The target is gluconokinase.

Target sequence: MSVRIVVMGPSGSGKSTVGAFLAGSLGARFIDGDDLHPRENVRKMAAGVPLDDADRQPWLRVVGEILQSEERIVVACSALRRVYRDVIRGEAPDTFFAELAIDRAVLEERMRLRVDHFMPAALLDSQLQTLESLEADEEGIRVDAAADVRTASALIAAAVGER

Starting minibinder: SPEEALVLRNYRSLVRFILSRPGGGEEAAEIVRDLFNAAPDLEAKKALLLKHIQLFSDNFGFRPD

Backbone model:
Amino acid sequence: MSVRIVVMGPSGSGKSTVGAFLAGSLGARFIDGDDLHPRENVRKMAAGVPLDDADRQPWLRVVGEILQSEERIVVACSALRRVYRDVIRGEAPDTFFAELAIDRAVLEERMRLRVDHFMPAALLDSQLQTLESLEADEEGIRVDAAADVRTASALIAAAVGER
Amino acid sequence: SPEEALVLRNYRSLVRFILSRPGGGEEAAEIVRDLFNAAPDLEAKKALLLKHIQLFSDNFGFRPD
Repeated sequence: MSVRIVVMGPSGSGKSTVGAFLAGSLGARFIDGDDLHPRENVRKMAAGVPLDDADRQPWLRVVGEILQSEERIVVACSALRRVYRDVIRGEAPDTFFAELAIDRAVLEERMRLRVDHFMPAALLDSQLQTLESLEADEEGIRVDAAADVRTASALIAAAVGER
Repeated sequence: SPEEALVLRNYRSLVRFILSRPGGGEEAAEIVRDLFNAAPDLEAKKALLLKHIQLFSDNFGFRPD
């Protein structure tokens, strides 16, 4: 049986760390999905211009294509909106989504502890406003991101094994 | 000043992050440098830095120092 997992969540939730650990434990390939953005998207943001959903379409399609091309793979990808996840599933229909759930207060503390704070907590608002948590009809699990990496990974692996 | 040092530290961290992108990182870093250098004062540099940190955090998981 194929094992295709997207680890999702807002910036600072630990997607890449959990995803890499999980992939290692499953003998799966790990890819940071943010590395798959076309250079046009990187250039647009470097110019100070936000991406829109049309900009994300080709990126999300590549994420789905890579998921479908592998038997055992974990991709870290924010995939914050249902429509983003639908694009991925359009290419890889059996993808399992693992949402790293994190409270605003925890995320705020993680960012505050690492940076002297002229950077306001407003940086978190965009991510949290964009987040559309996994819906009941979506194959996946929500896991507490405050849990350590090993615990979060084990919960995801168990949920995937039970399907 | 301490504020200027913080801005420059985060700017350098951001540029380093952008350079590590597998596609277009050098081009993107040059764009950011050009905009930052063209900004007329520290307040403009801070505003620009905050906007870029927001964009790269939201879309690439960049975490400011």

All structures and binding effects described here were computed, not measured.

After the binder edits R21→M and A28→S, predicted affinity was about the same. Loop residue 21 traded its salt bridge with target D35 for packing on target V42, while position 28 in helix 2 loosened its hold on V42. These changes may have offset each other, and the starting design remained the baseline.

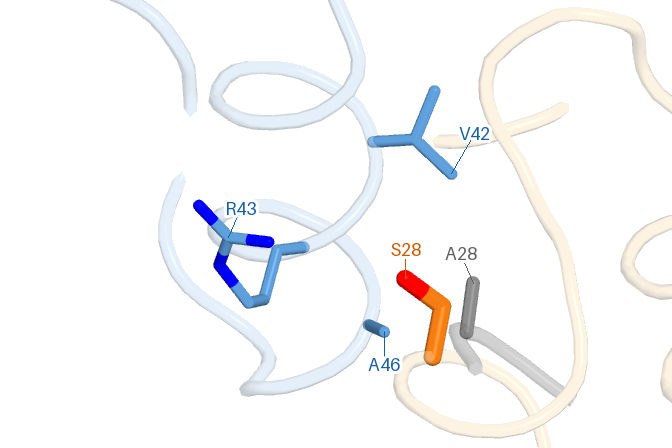
A28→S beside target V42, R43 and A46, with the old side chain gray, the new one orange and target residues blue. Dashes in these pictures mark polar contacts in a single prediction; the text goes by what most predictions agree on, which may be fewer bonds.

The outcome of V7→I with P22→A was no real change in predicted binding. In helix 1, isoleucine only grazed target F118, where valine had packed, and loop residue 22 shifted from target D35 to V42. Neither edit was kept.

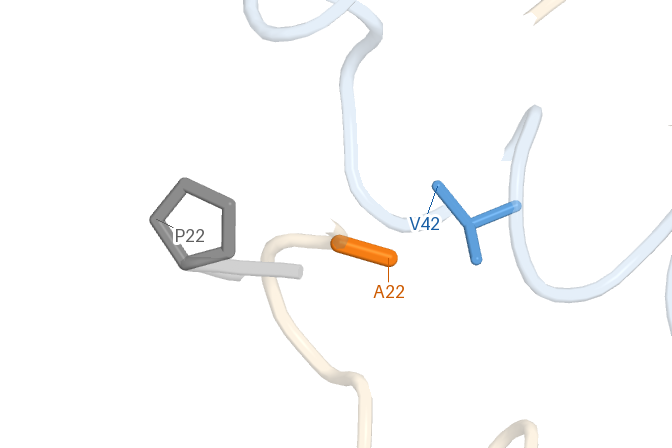
P22→A near target V42, with the old binder laid onto the new pose.

With R21→G and G24→L, modelled affinity worsened. The new leucine rested against target V42, but glycine gave up the salt bridge to target D35. Methionine had lost that bridge harmlessly, so having no side chain at 21, or altering the loop's flexibility, seemed a likelier cause.

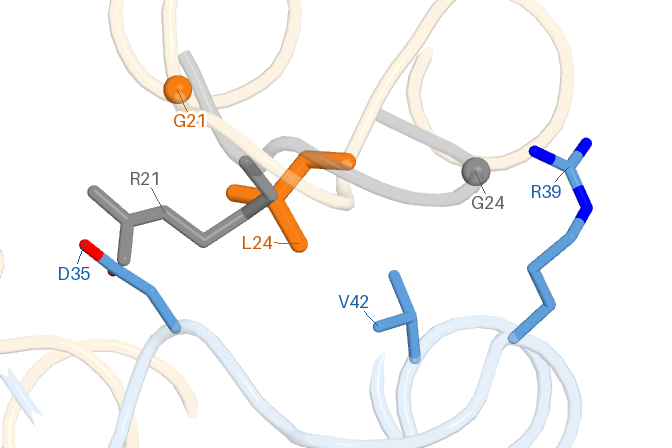
G24→L and R21→G with target D35, R39 and V42.

Next came L55→W with F60→R, and the predicted verdict was a badly impaired binder. Tryptophan in helix 3 kept most of leucine's contacts but lost target V49. Arginine formed a salt bridge with target D35 and a hydrogen bond to the D34 backbone, but lost V42. A charge beside target M45 may have been costly, as may the tryptophan's bulk.

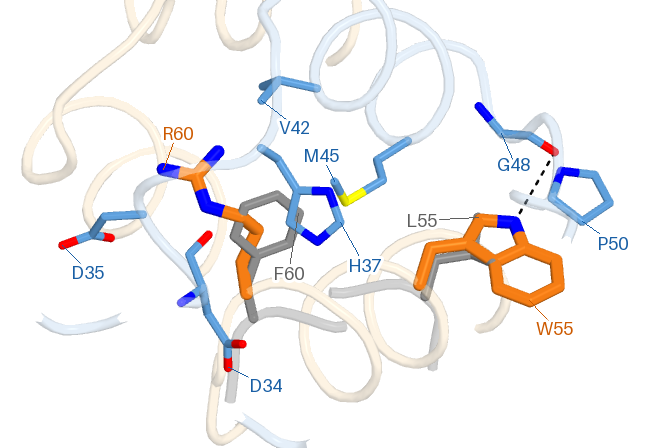
F60→R and L55→W among target D34, D35, H37, V42, M45, G48 and P50.

Set against the baseline, the L49→R and F56→L variant was far inferior in predicted binding. In helix 3, L49 had lain against target F118, and F56 against target M45 and A46. The variant could not be placed reliably on the target, so its contacts were unknown, though weakening two hydrophobic contacts at once was a plausible cause.

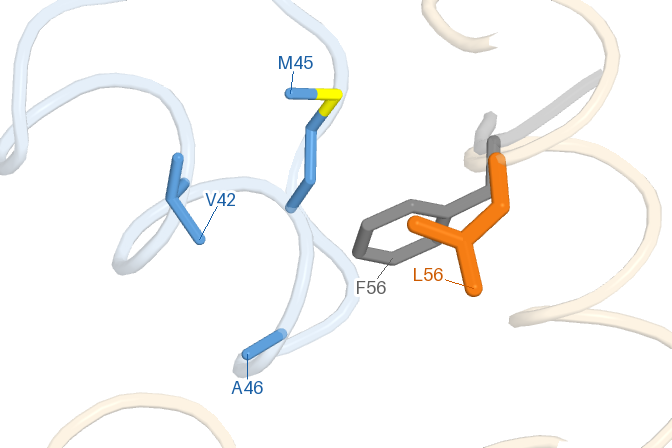
F56→L with target V42, M45 and A46.

For L8→E with H52→R, expected binding was on par with the baseline. Position 8 had no lasting contact in either form. Arginine at 52 preserved histidine's packing on target A46 and the hydrogen bond to its backbone, and added another to A47, while binder L35 lost its contact there.

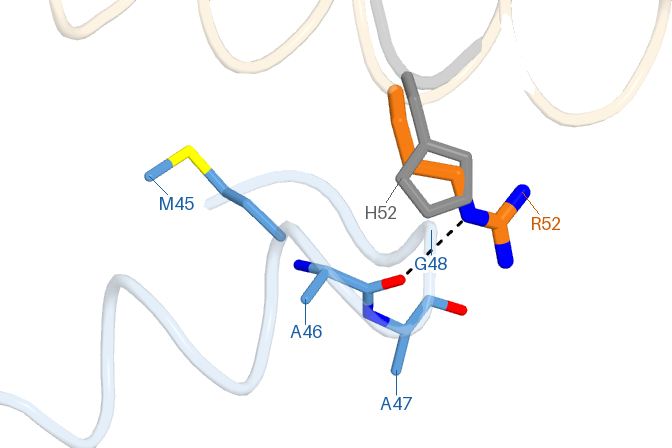
H52→R alongside target M45, A46, A47 and G48.

After L6→F and R63→Y, computed affinity was essentially unchanged. Position 6 stayed on target F118 and exchanged D116 for M119. Tyrosine removed a positive charge near target R114 and hydrogen-bonded to the G12 backbone, but binder S57 lost a hydrogen bond to target S11, perhaps cancelling any benefit.

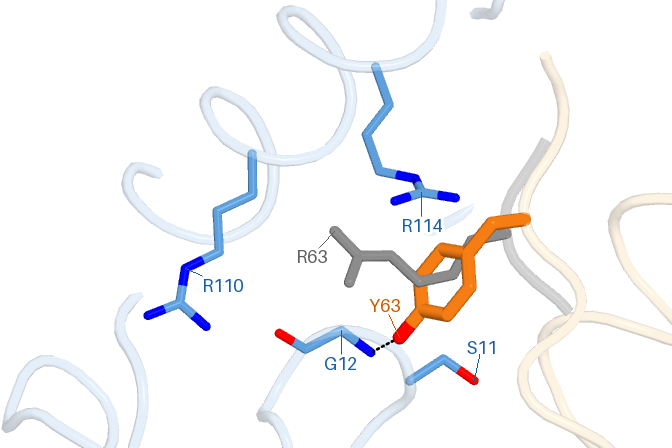
R63→Y with target S11, G12, R110 and R114.

Pairing L35→A with N59→F brought a predicted loss of binding. Alanine no longer reached target A47. Phenylalanine packed against target M45, P50, L51 and R56, but could not make asparagine's hydrogen bond to R56. Either loss might have outweighed the added packing.

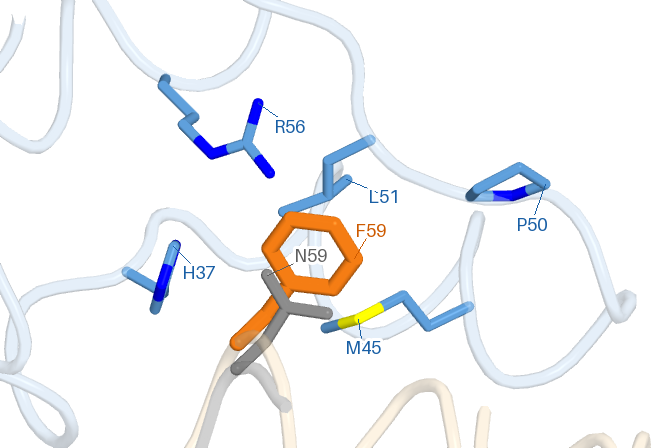
N59→F among target H37, M45, P50, L51 and R56.

With I31→D and G61→D, predicted affinity improved, and this variant became the baseline. Position 31 replaced packing on target R43, A46 and A47 with a salt bridge to R43, which binder E27 relinquished. Glycine 61 had hardly met the target, whereas aspartate hydrogen-bonded to the target's G12 backbone, lay against K15 and bonded through its own backbone to D34. Both acids sat by positive target residues, so either could have helped.

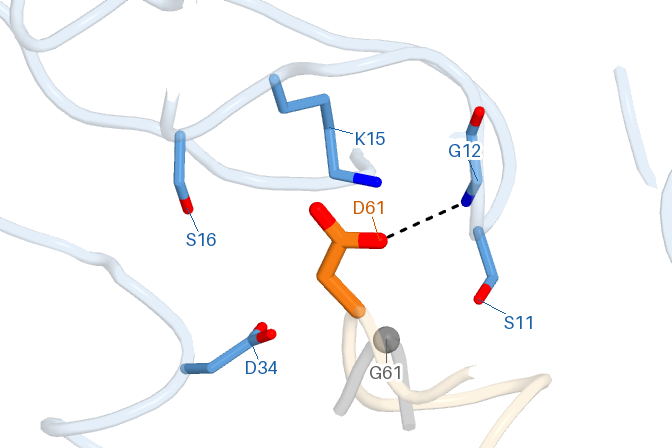
G61→D with target S11, G12, K15, S16 and D34.

For L6→M with F60→N, the modelled verdict was an impaired binder. Methionine held target F118 but lost D116. Asparagine kept only target D34, leaving H37 and M45. Together with the arginine variant, this suggested that position 60 needed a nonpolar side chain, though neither edit there was made alone.

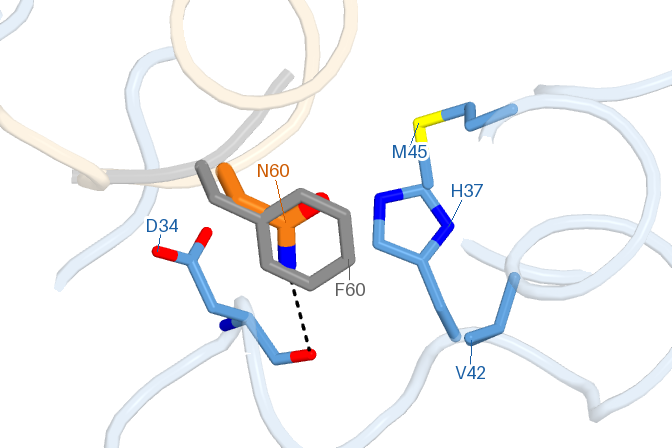
F60→N beside target D34, H37, V42 and M45.

Compared with the baseline, L50→E with R63→V gave superior predicted binding, and both edits were carried forward. Glutamate packed against target F118 as leucine had. Valine removed the like charge near target R114 and settled against S11, M111 and R114. Relief of repulsion plus a compact fit was an appealing explanation, but the two edits were not separated.

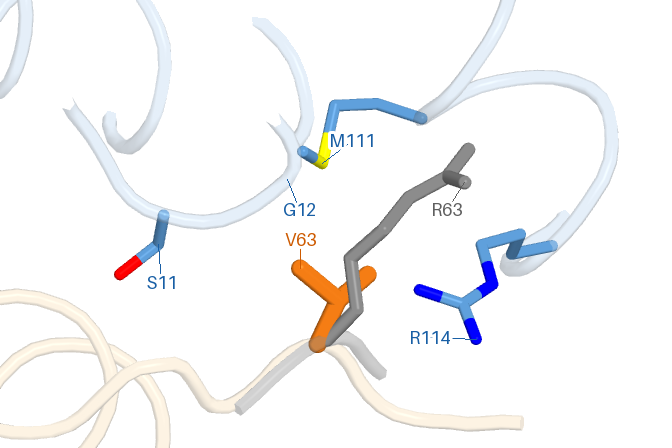
R63→V with target S11, G12, M111 and R114.

For G23→S with F60→M, binding was expected to be stronger, making this the new baseline. Serine packed against target R39, which glycine had only brushed. Methionine retained phenylalanine's contacts with target S11, D34, H37 and M45, while binder N59 and P64 gained backbone hydrogen bonds to target H37 and R114, respectively. A flexible hydrophobic side chain may have let the surrounding backbone sit better.

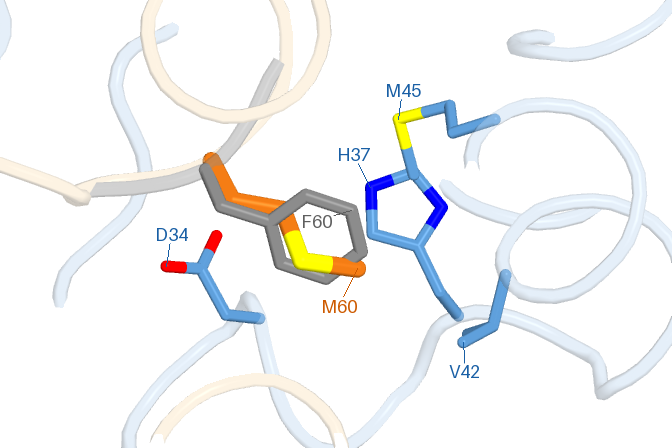
F60→M beside target D34, H37, V42 and M45.

After R21→H and S57→Q, predicted affinity was lower. Histidine gained contacts with target H37 but lost the D35 salt bridge. Glutamine in helix 3 packed against target S11 and L123 but lost the backbone hydrogen bond to Q127. Binder M60 and D61 also lost backbone bonds to the target, hinting that the larger residue at 57 displaced the following loop.

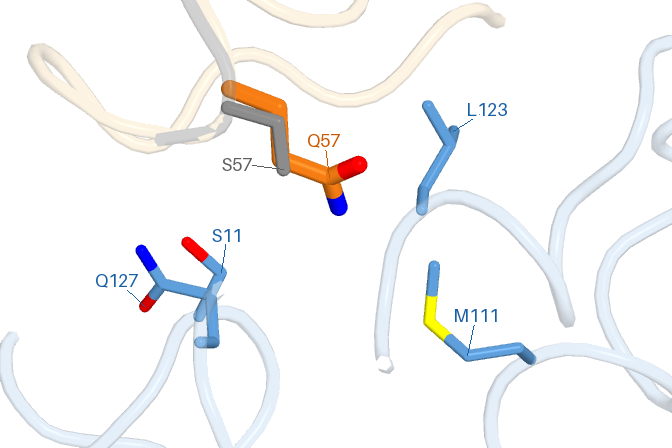
S57→Q with target S11, M111, L123 and Q127.

The result of E50→I with H52→L was no real change in modelled binding, so the baseline stood. Isoleucine added target P120 to the contacts with F118 and M119. Leucine stayed against target A46 without histidine's hydrogen bond, suggesting that this bond was dispensable.

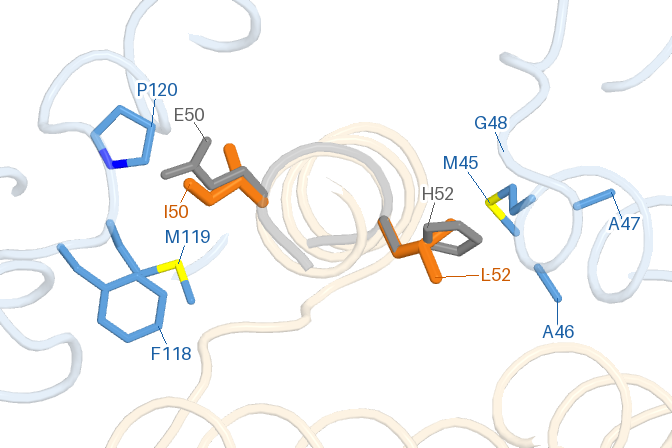
H52→L and E50→I with target M45 to G48 and F118 to P120.

With the reversions M60→F and V63→R, computed affinity worsened. Backbone hydrogen bonds from binder position 60 to target S11 and from N59 to target H37 disappeared, and arginine kept target M111 but lost S11. Since binder S23 and E50 were still present, at least one of M60 and V63 evidently mattered.

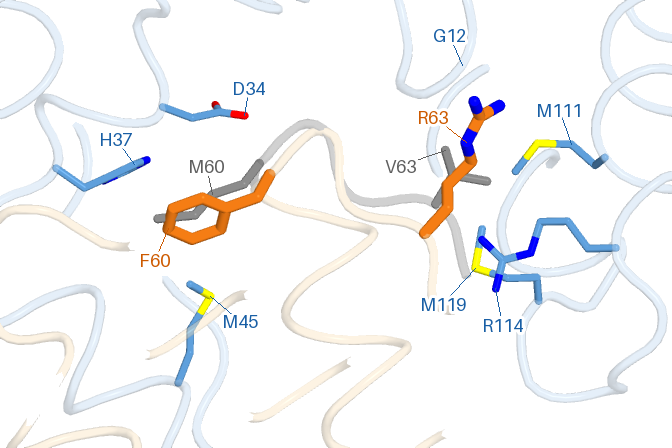
M60→F and V63→R with target G12, D34, H37, M45, M111, R114 and M119.

The R21→L and H52→R variant came out as an equivalent binder in the prediction and was not kept. Leucine held target V42 without the D35 salt bridge, again suggesting that the bridge was optional. Arginine added contacts with target A47 and G48, while binder L49 and I53 slipped off target F118.

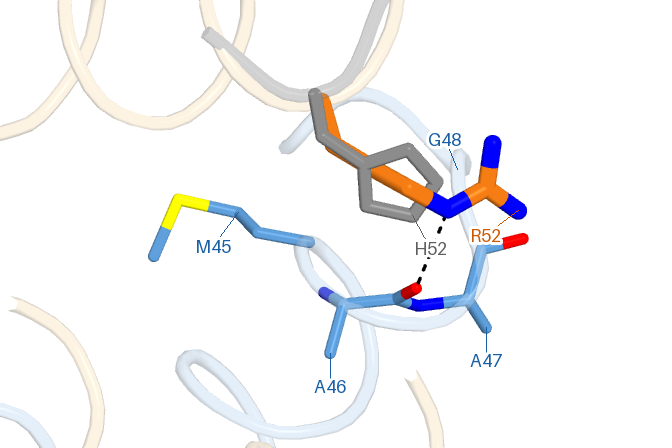
H52→R next to target M45, A46, A47 and G48.

Against the baseline, A28→V with Q54→A was inferior in predicted binding. Valine kept target V42 but lost R43, and alanine scarcely reached target L123, where glutamine had packed. Binder D58 also lost its hydrogen bond to target S126. Crowding at 28 or lost reach at 54 could each have been responsible.

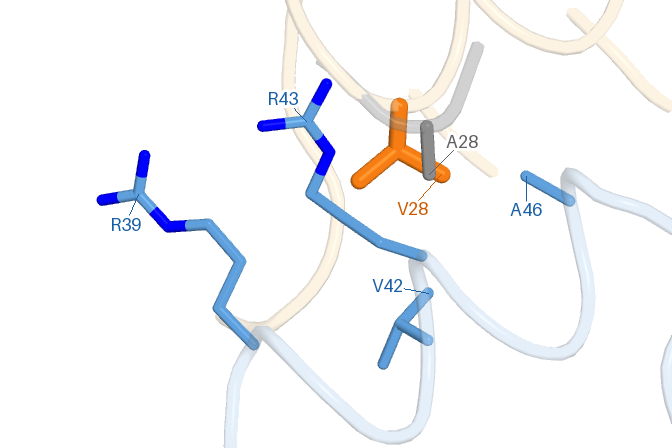
A28→V with target R39, V42, R43 and A46.

For R21→K with K51→N, expected binding matched the baseline, which stayed in place. Lysine reproduced arginine's salt bridge to target D35 and its packing on V42. The shorter asparagine lost the hydrogen bond to target G48 and most of that contact, apparently at little cost.

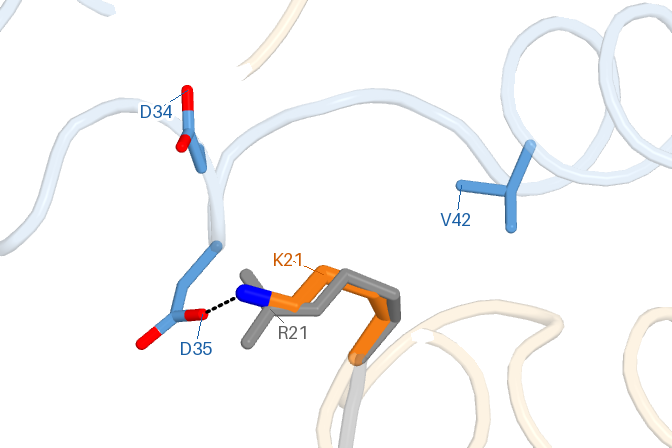
R21→K near target D34, D35 and V42.

After Q54→N and N59→Y, predicted affinity was far lower. Position 54 still met target L123, but tyrosine lost the hydrogen bonds to target H37 and R56 and the packing on M45 and L51, merely skimming H117. Contacts shifted elsewhere too, suggesting that the ring did not fit and the binder had repositioned.

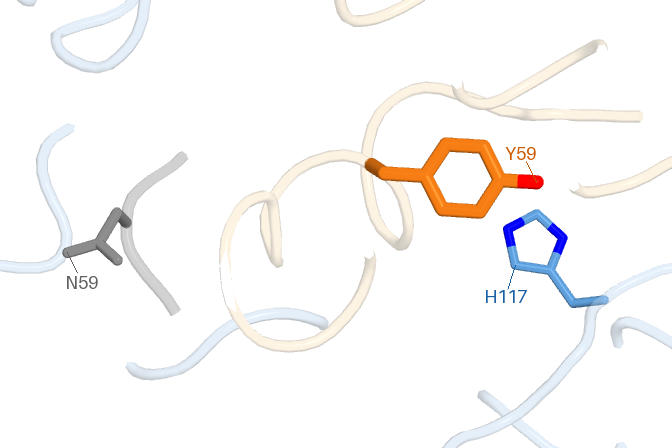
N59→Y and target H117, with the old binder laid onto the new pose.

The best design overall carried G23→S, I31→D, L50→E, F60→M, G61→D and R63→V. It was predicted to bind far better than the starting design, with a confidently modelled interface.

Final sequence: SPEEALVLRNYRSLVRFILSRPSGGEEAAEDVRDLFNAAPDLEAKKALLEKHIQLFSDNMDFVPD

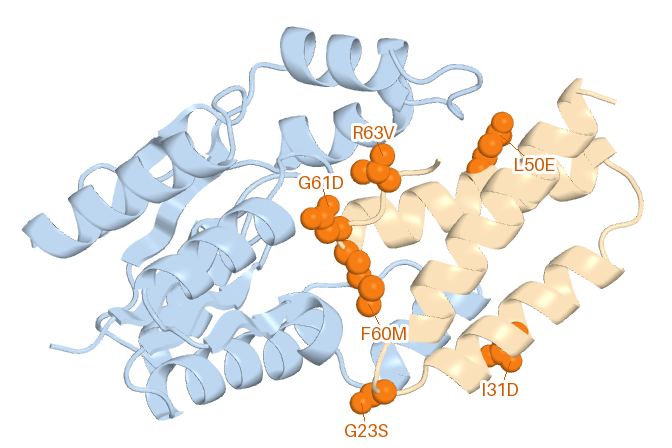
The whole final complex, with the target pale blue, the binder pale orange and side chains that differ from the start as orange spheres.

The predictions favored an interface carried by binder helix 3 and the loop after it, although paired edits make each single-position preference an inference. At its centre, they favored a small polar asparagine at 59, bonding to target R56 and H37, and a flexible, nonpolar methionine at 60 against target H37 and M45. Acids at 31 and 61 suited target R43 and K15, and a compact, neutral valine at 63 suited the surface by target M111 and R114. The best design also retained hydrophobic L49 on target F118, L55 and F56 along target M45 to P50, a glutamine at 54 reaching target L123, and small residues at 28 and 57.

Binder positions 50, 51 and 52 were tolerant, as was 21 when given methionine, leucine or lysine. The predictions argued against aromatic rings at 59, charged or polar residues at 60, arginine at 63, extra bulk at 28, 55 or 57, shorter side chains at 54, and replacing L49 and F56 together.